Designing a minibinder for a Halobellus cupin

The target is a cupin domain-containing protein from Halobellus: MAETDSTPRIRRASEIAYESVELAEGLQKGVLLGDEQGTPNFNMRRFLLEPGARVPRHTNEVEHEQFVVEGEYEVGIGEETHTVSAGDSLLIPAGVEHWYRNDSDQQGSFLCVVPKDEDQITVRE

The starting design is a 67-residue helical minibinder: NNMSPSEEKRYQEKKAFGQEVLAKAKILAKKEGITGAEAFKKVAKQEGDYSDEEILEWMSILLQTMR

Folding the sequences together gives this model.
Amino acid sequence: MAETDSTPRIRRASEIAYESVELAEGLQKGVLLGDEQGTPNFNMRRFLLEPGARVPRHTNEVEHEQFVVEGEYEVGIGEETHTVSAGDSLLIPAGVEHWYRNDSDQQGSFLCVVPKDEDQITVRE
Amino acid sequence: NNMSPSEEKRYQEKKAFGQEVLAKAKILAKKEGITGAEAFKKVAKQEGDYSDEEILEWMSILLQTMR
């Protein structure tokens, strides 16, 4: 099968390997649907924010569409700080600074869908 | 993906150095009660005569795995 062709697929929750993200203490990343599944347009990831998690302020070159799966935590978007909780949807446009903080004692998590366009993360402070 | 072999080697060298700084930063962050990113900058400035731009570049390389 050609690399750009996709085969229908279901991935079970237990198949997802979560890995820590360097520099982003308390953040774990699981790729739900991405290159290994041959997705042509988007990567779907789920992020876990452990209690006390901190993701430093950064920008991406691509937009991020997010859906909060569990928990309640803080997100900085541009100059605003928001508390988000399960069921909320977020748009983080390309180039917009953002960060995450989970000060609760419960794990938070969100789905994050990004286009496959080239991306670079730039730490801003 | 589009890097030459020599560019890839330099990238991996920067990443490896950044990982060494990060290991020390994790210890400092716990000791001082500061964030890992704050500790990274502090350790990097203690380790050498590095510019802010270089330090942010290492931090950006480390955070790329979030993509």

The site spans the target's stretch from E19 to K29, the nearby R45, F47, V55, P56 and H58, and the tail from E118 to E125. The binder meets it mainly with its third helix, supported by the other two. All structures and outcomes here come from computation, with none measured in an experiment. Each trial makes substitutions in the best design so far, called the template.

Does binding survive T65->D and M66->L intact? No, it is predicted to weaken. Near the end of the third helix, the binder's M66 lies against target V21, L27, F47, V55, H58 and I121. Leucine keeps only F47, H58 and I121, while D65 preserves the backbone hydrogen bond to target K29. The shorter, branched leucine may fill this hydrophobic pocket less well, though aspartate's charge could also contribute.

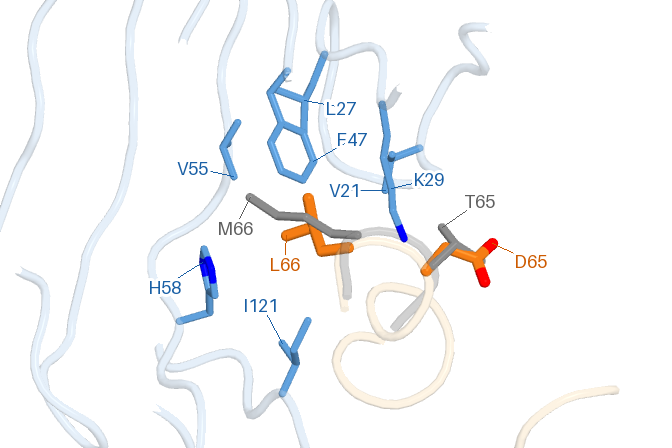
T65->D and M66->L beside target V21, L27, K29 and F47, with old side chains gray, new ones orange and target residues blue. Dashes in these pictures mark polar contacts in a single prediction; only those that persist from model to model count as bonds in the text.

Which way does affinity move with F40->I? Sharply downward, by prediction. The binder's F40, in the second helix, rests against target L23, and with isoleucine no reliable complex emerges. That contact alone hardly explains so large a drop, so the ring may also support the binder's own fold.

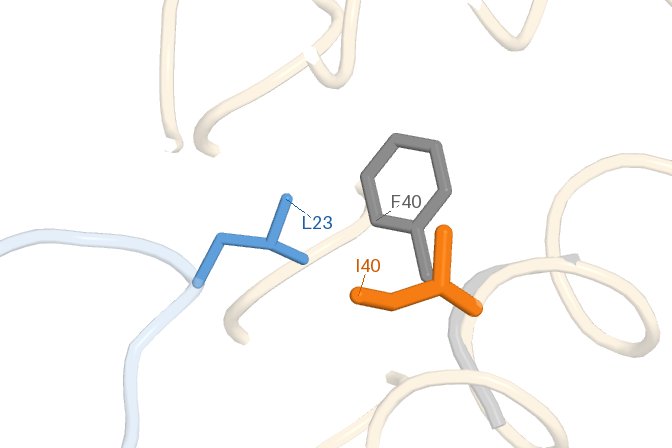
F40->I near target L23, with the variant laid onto the template's pose.

How does L62->M compare with the template? It probably matches it. This third-helix side chain shifts from target E22 to L23. Meanwhile, binder K26 gains a salt bridge to target E22, and binder L63 loses touch with target H58. These changes may offset each other, and the template stays as it is.

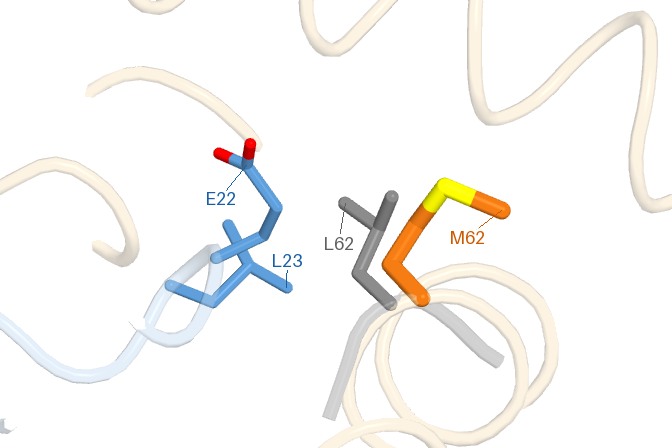
L62->M beside target E22 and L23.

Does binding withstand M66->F? No, it is predicted to weaken greatly, with no dependable placement of the binder. Phenylalanine is hydrophobic like methionine, but its ring is broad and rigid. Taken with the leucine result, this suggests that the pocket around target L27, F47 and V55 suits a slender chain that can bend.

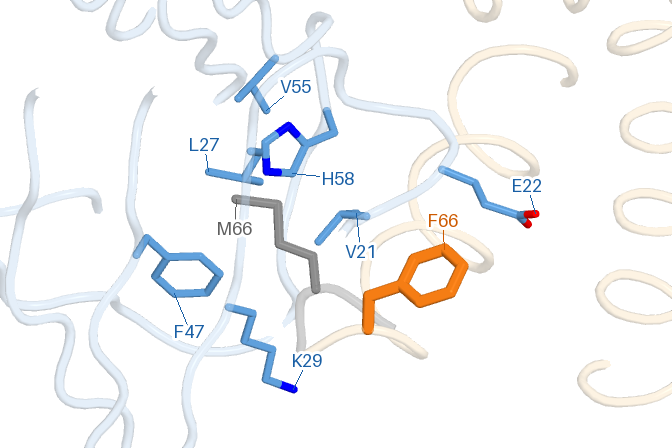
M66->F among target V21, L27, F47, V55 and H58.

Where does affinity go with L63->Y and Q64->V? The prediction is steeply downward. In the template's third helix, L63 contacts target H58, I121 and V123, while Q64 leans on target I121 and hydrogen bonds to its backbone. The variant has no convincing bound arrangement. Tyrosine adds bulk and valine lacks glutamine's amide, so either could be responsible.

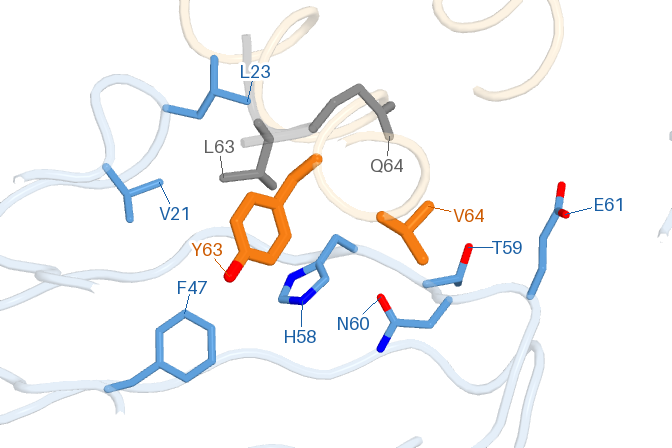
L63->Y and Q64->V with target V21, L23, F47 and H58.

How does the binder fare with K41->R and R67->N? It probably performs about as well as the template. In the second helix, R41 keeps lysine's hydrogen bond to the backbone of target E125. At the binder's C terminus, N67 still touches target D119 and I121 and bonds to K29, but loses the hydrogen bonds to R45 and D119. A new bond from binder T65 to the backbone of target E22 may compensate. Neither substitution is kept.

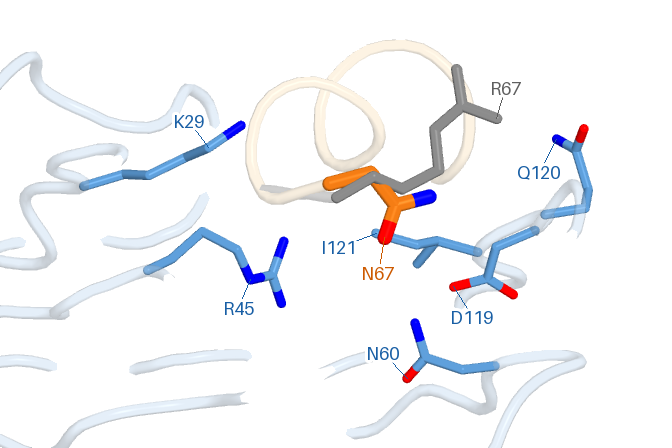
R67->N near target K29, R45, D119 and I121.

Does binding hold up under L62->F and Q64->F? No, the computed loss is large, and the binder finds no reliable position. The third helix trades a leucine against target E22 and a glutamine bonded to target I121 for aromatic rings. Crowding or the missing amide could be the cause, but their effects cannot be separated.

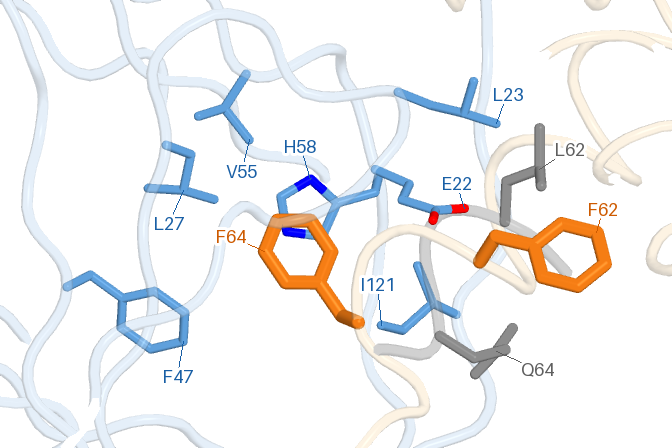
L62->F and Q64->F with target E22, L23, F47 and I121.

In which direction do L22->F and A37->G move affinity? Downward, according to the model. In the binder's first helix, F22 touches target E22 and L23 just as leucine does. In the second, glycine gives up alanine's contact with target P56. Losing that methyl group, and perhaps some helix stability, is a plausible cause, although the new ring may share the blame.

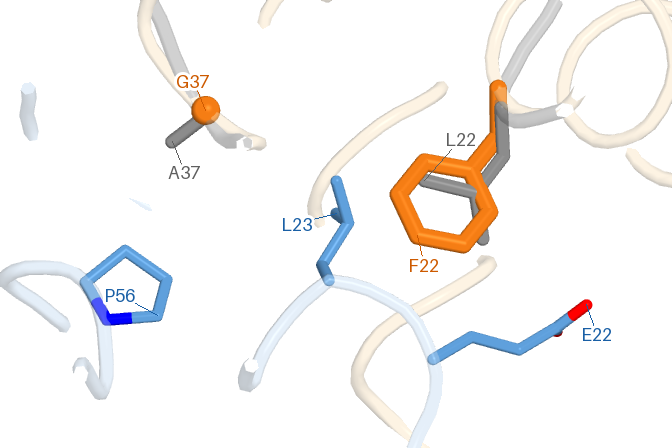
L22->F and A37->G near target E22, L23 and P56.

How does A37->V measure up? It probably outperforms the template. Valine keeps the contact with target P56 and also reaches target E125, even as binder T35 and F40 lose their contacts with target R54 and L23. A somewhat larger nonpolar group seems to fill the space better, which agrees with the glycine trial. The template now carries V37.

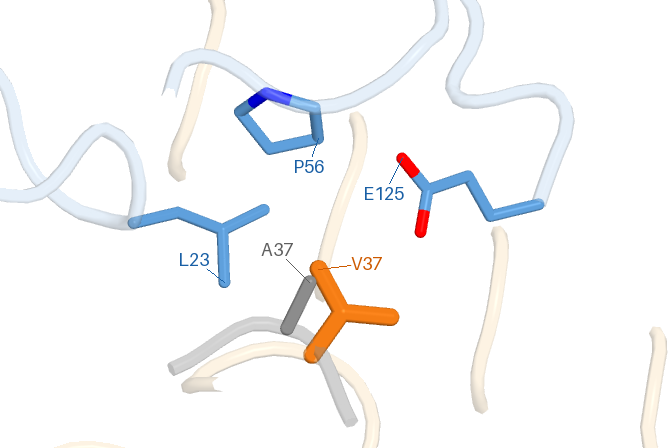
A37->V with target L23, P56 and E125.

Does binding survive L56->R and W58->Y? Yes, and it is predicted to improve. In the third helix, binder position 56 moves from target V123 to target E125, while binder position 58 has no lasting target contact before or after. A positive side chain should suit the acidic tail, but no salt bridge appears, and tyrosine could be helping indirectly. Both substitutions join the template.

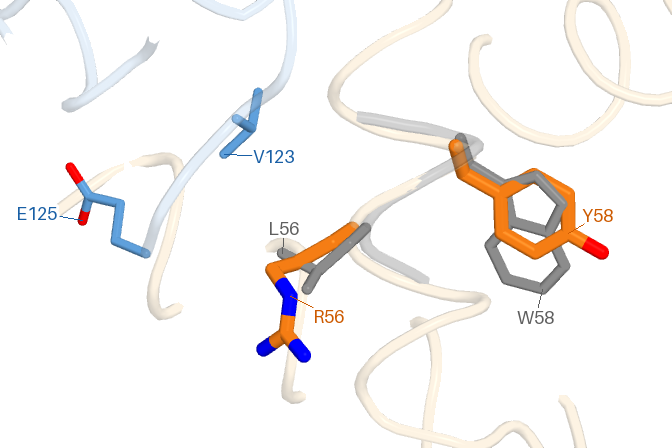
L56->R and W58->Y with target V123 and E125.

Which way does affinity shift with L63->S and Q64->N? Far downward in the prediction, which yields no trustworthy complex. Serine removes most of the nonpolar surface facing target H58, I121 and V123. Asparagine keeps an amide but may be too short to reach the backbone of target I121. Either change could loosen the third helix's hold.

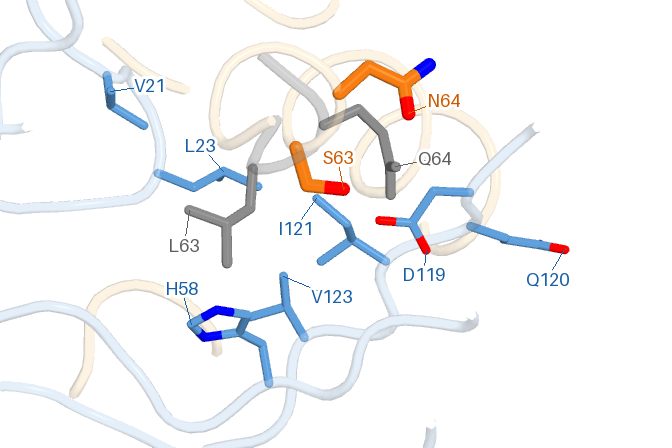
L63->S and Q64->N near target L23, H58, I121 and V123.

How does a binder with G36->Y and T65->Q compare? It probably beats the template. In the second helix, Y36 reaches target E25, where glycine has no stable contact. Q65 keeps the backbone bond to target K29, adds hydrogen bonds to the backbones of target S20 and E22, and lies against V21. Its longer reach seems well suited to this loop.

The surroundings adjust too: binder K26 forms a salt bridge with target E22 and binder L63 reaches target L23, while binder Q19 and L62 let go of target E22 and binder R67 loses its bond to target R45. Neither substitution can take sole credit, and both are carried forward.

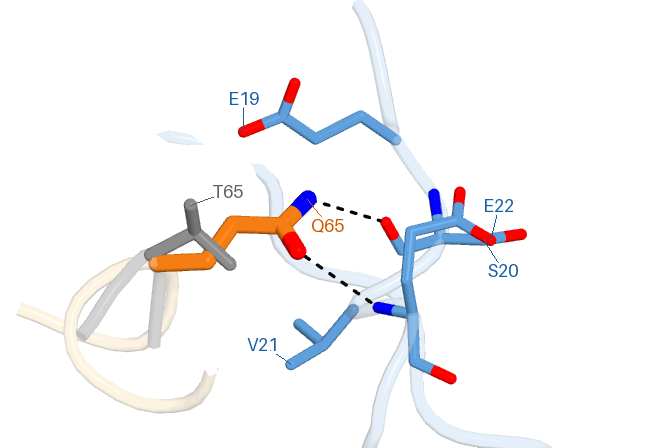
T65->Q beside target E19, S20, V21 and E22.

Does binding come through K26->F and R67->M intact? No, it is expected to weaken severely. In the first helix, F26 loses lysine's salt bridge and no longer holds any target contact. M67 still lies along target D119 and I121 and adds Q120, but lacks the hydrogen bond to the D119 backbone. Both remove positive charge near acidic target residues. Since N67 is tolerated alongside R41, the lost salt bridge is the likelier cause, though it is not isolated.

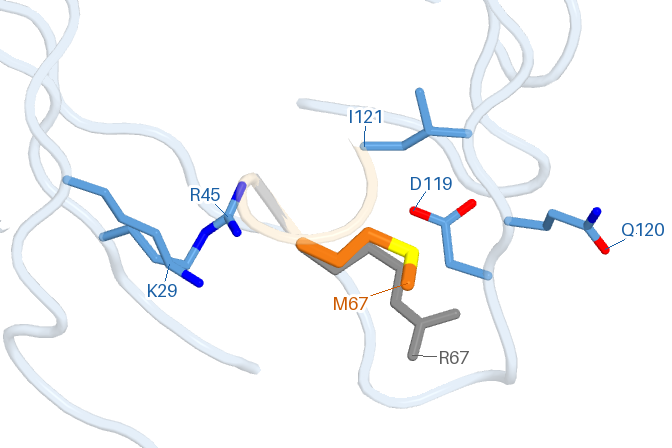
R67->M with target K29, R45, D119, Q120 and I121.

Where do N1->K and M59->I take affinity? A long way downward, as modelled. At the binder's N terminus, asparagine hydrogen bonds to target E118, whereas lysine only grazes E118 through Q120. In the third helix, I59 keeps methionine's partners, target L23 and V123, but binder V37 loses target E125 and binder M66 loses target F47. The branched isoleucine may shift how the helix sits, or the lost terminal bond may matter.

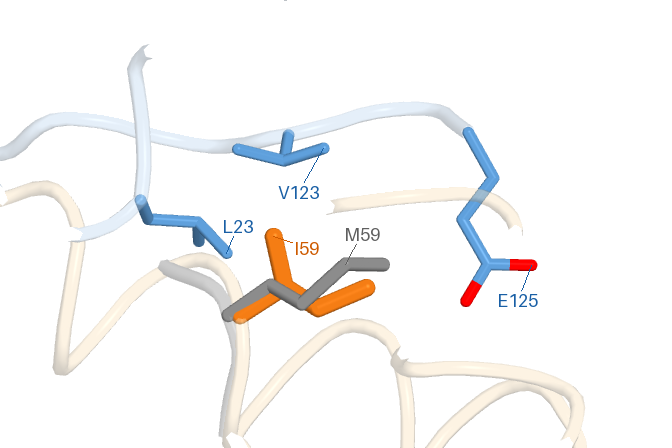
M59->I beside target L23, V123 and E125.

How do L63->V and Q65->R stand against the template? They probably underperform it by a wide margin. The shorter V63 keeps target L23, I121 and V123 but no longer reaches H58. R65 gains a salt bridge to target E19 while giving up the bonds to the S20 and E22 backbones and the contact with V21. Binder K26 also loses its salt bridge. The new charge pair apparently cannot make up for these losses.

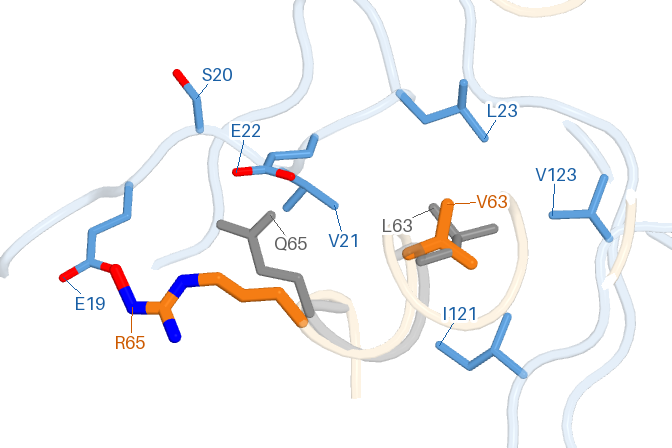
L63->V and Q65->R with target E19, S20, E22, L23 and I121.

Does binding survive L63->Y on its own? No, it is predicted to weaken greatly. Tyrosine keeps all of leucine's partners and adds target V21, A24 and P56, but binder M66 loses target V21 and V55. The ring appears to intrude on methionine's space, so a wider spread of contacts need not mean a better fit.

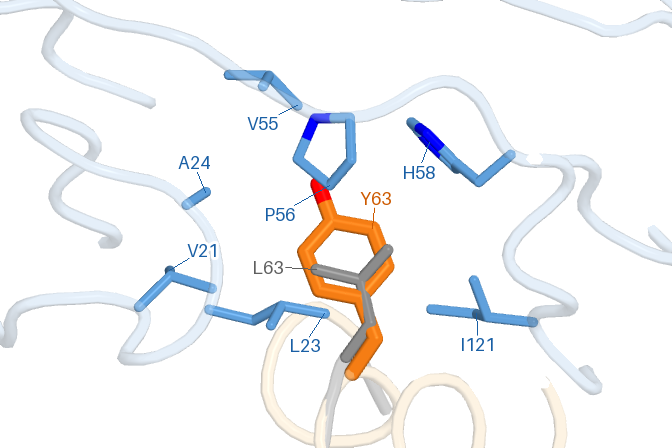
L63->Y among target V21, L23, A24, V55, P56 and H58.

The best design overall carries G36->Y, A37->V, L56->R, W58->Y and T65->Q. It is predicted to bind far better than the starting design, with a confidently modelled interface: NNMSPSEEKRYQEKKAFGQEVLAKAKILAKKEGITYVEAFKKVAKQEGDYSDEEIREYMSILLQQMR

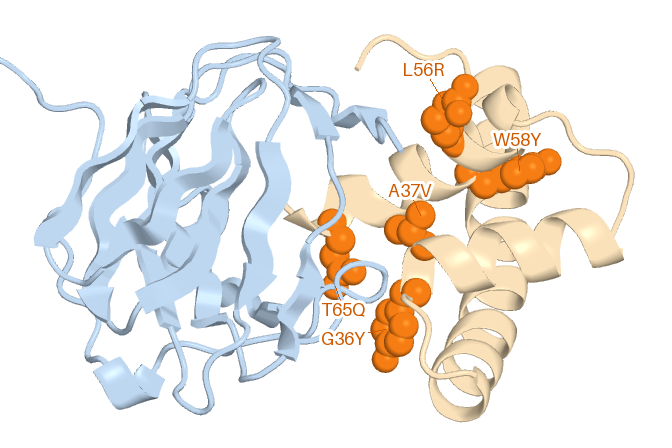
The final complex, with the target pale blue, the binder pale orange and side chains that differ from the start as orange spheres.

For this target, the predictions favor a closely fitted hydrophobic center on the binder's third helix. That means flexible M66 in the pocket lined by target V21, L27, F47, V55 and H58, medium-sized L63 against target L23, H58, I121 and V123, and M59 alongside. Around it, they favor glutamines at binder positions 64 and 65 that bond to the target's backbone, and positive K26 and R56 near target E22 and E125. On the second helix, they favor V37 against target P56, Y36 against target E25, and retaining F40. Several of these preferences rest on paired substitutions and are less certain.

Binder positions 41, 62 and 67 appear to allow some variation. The predictions argue against rings at 63 or 66, shortening either side chain, and giving up established hydrogen bonds or the K26 salt bridge for extra bulk or a new charge.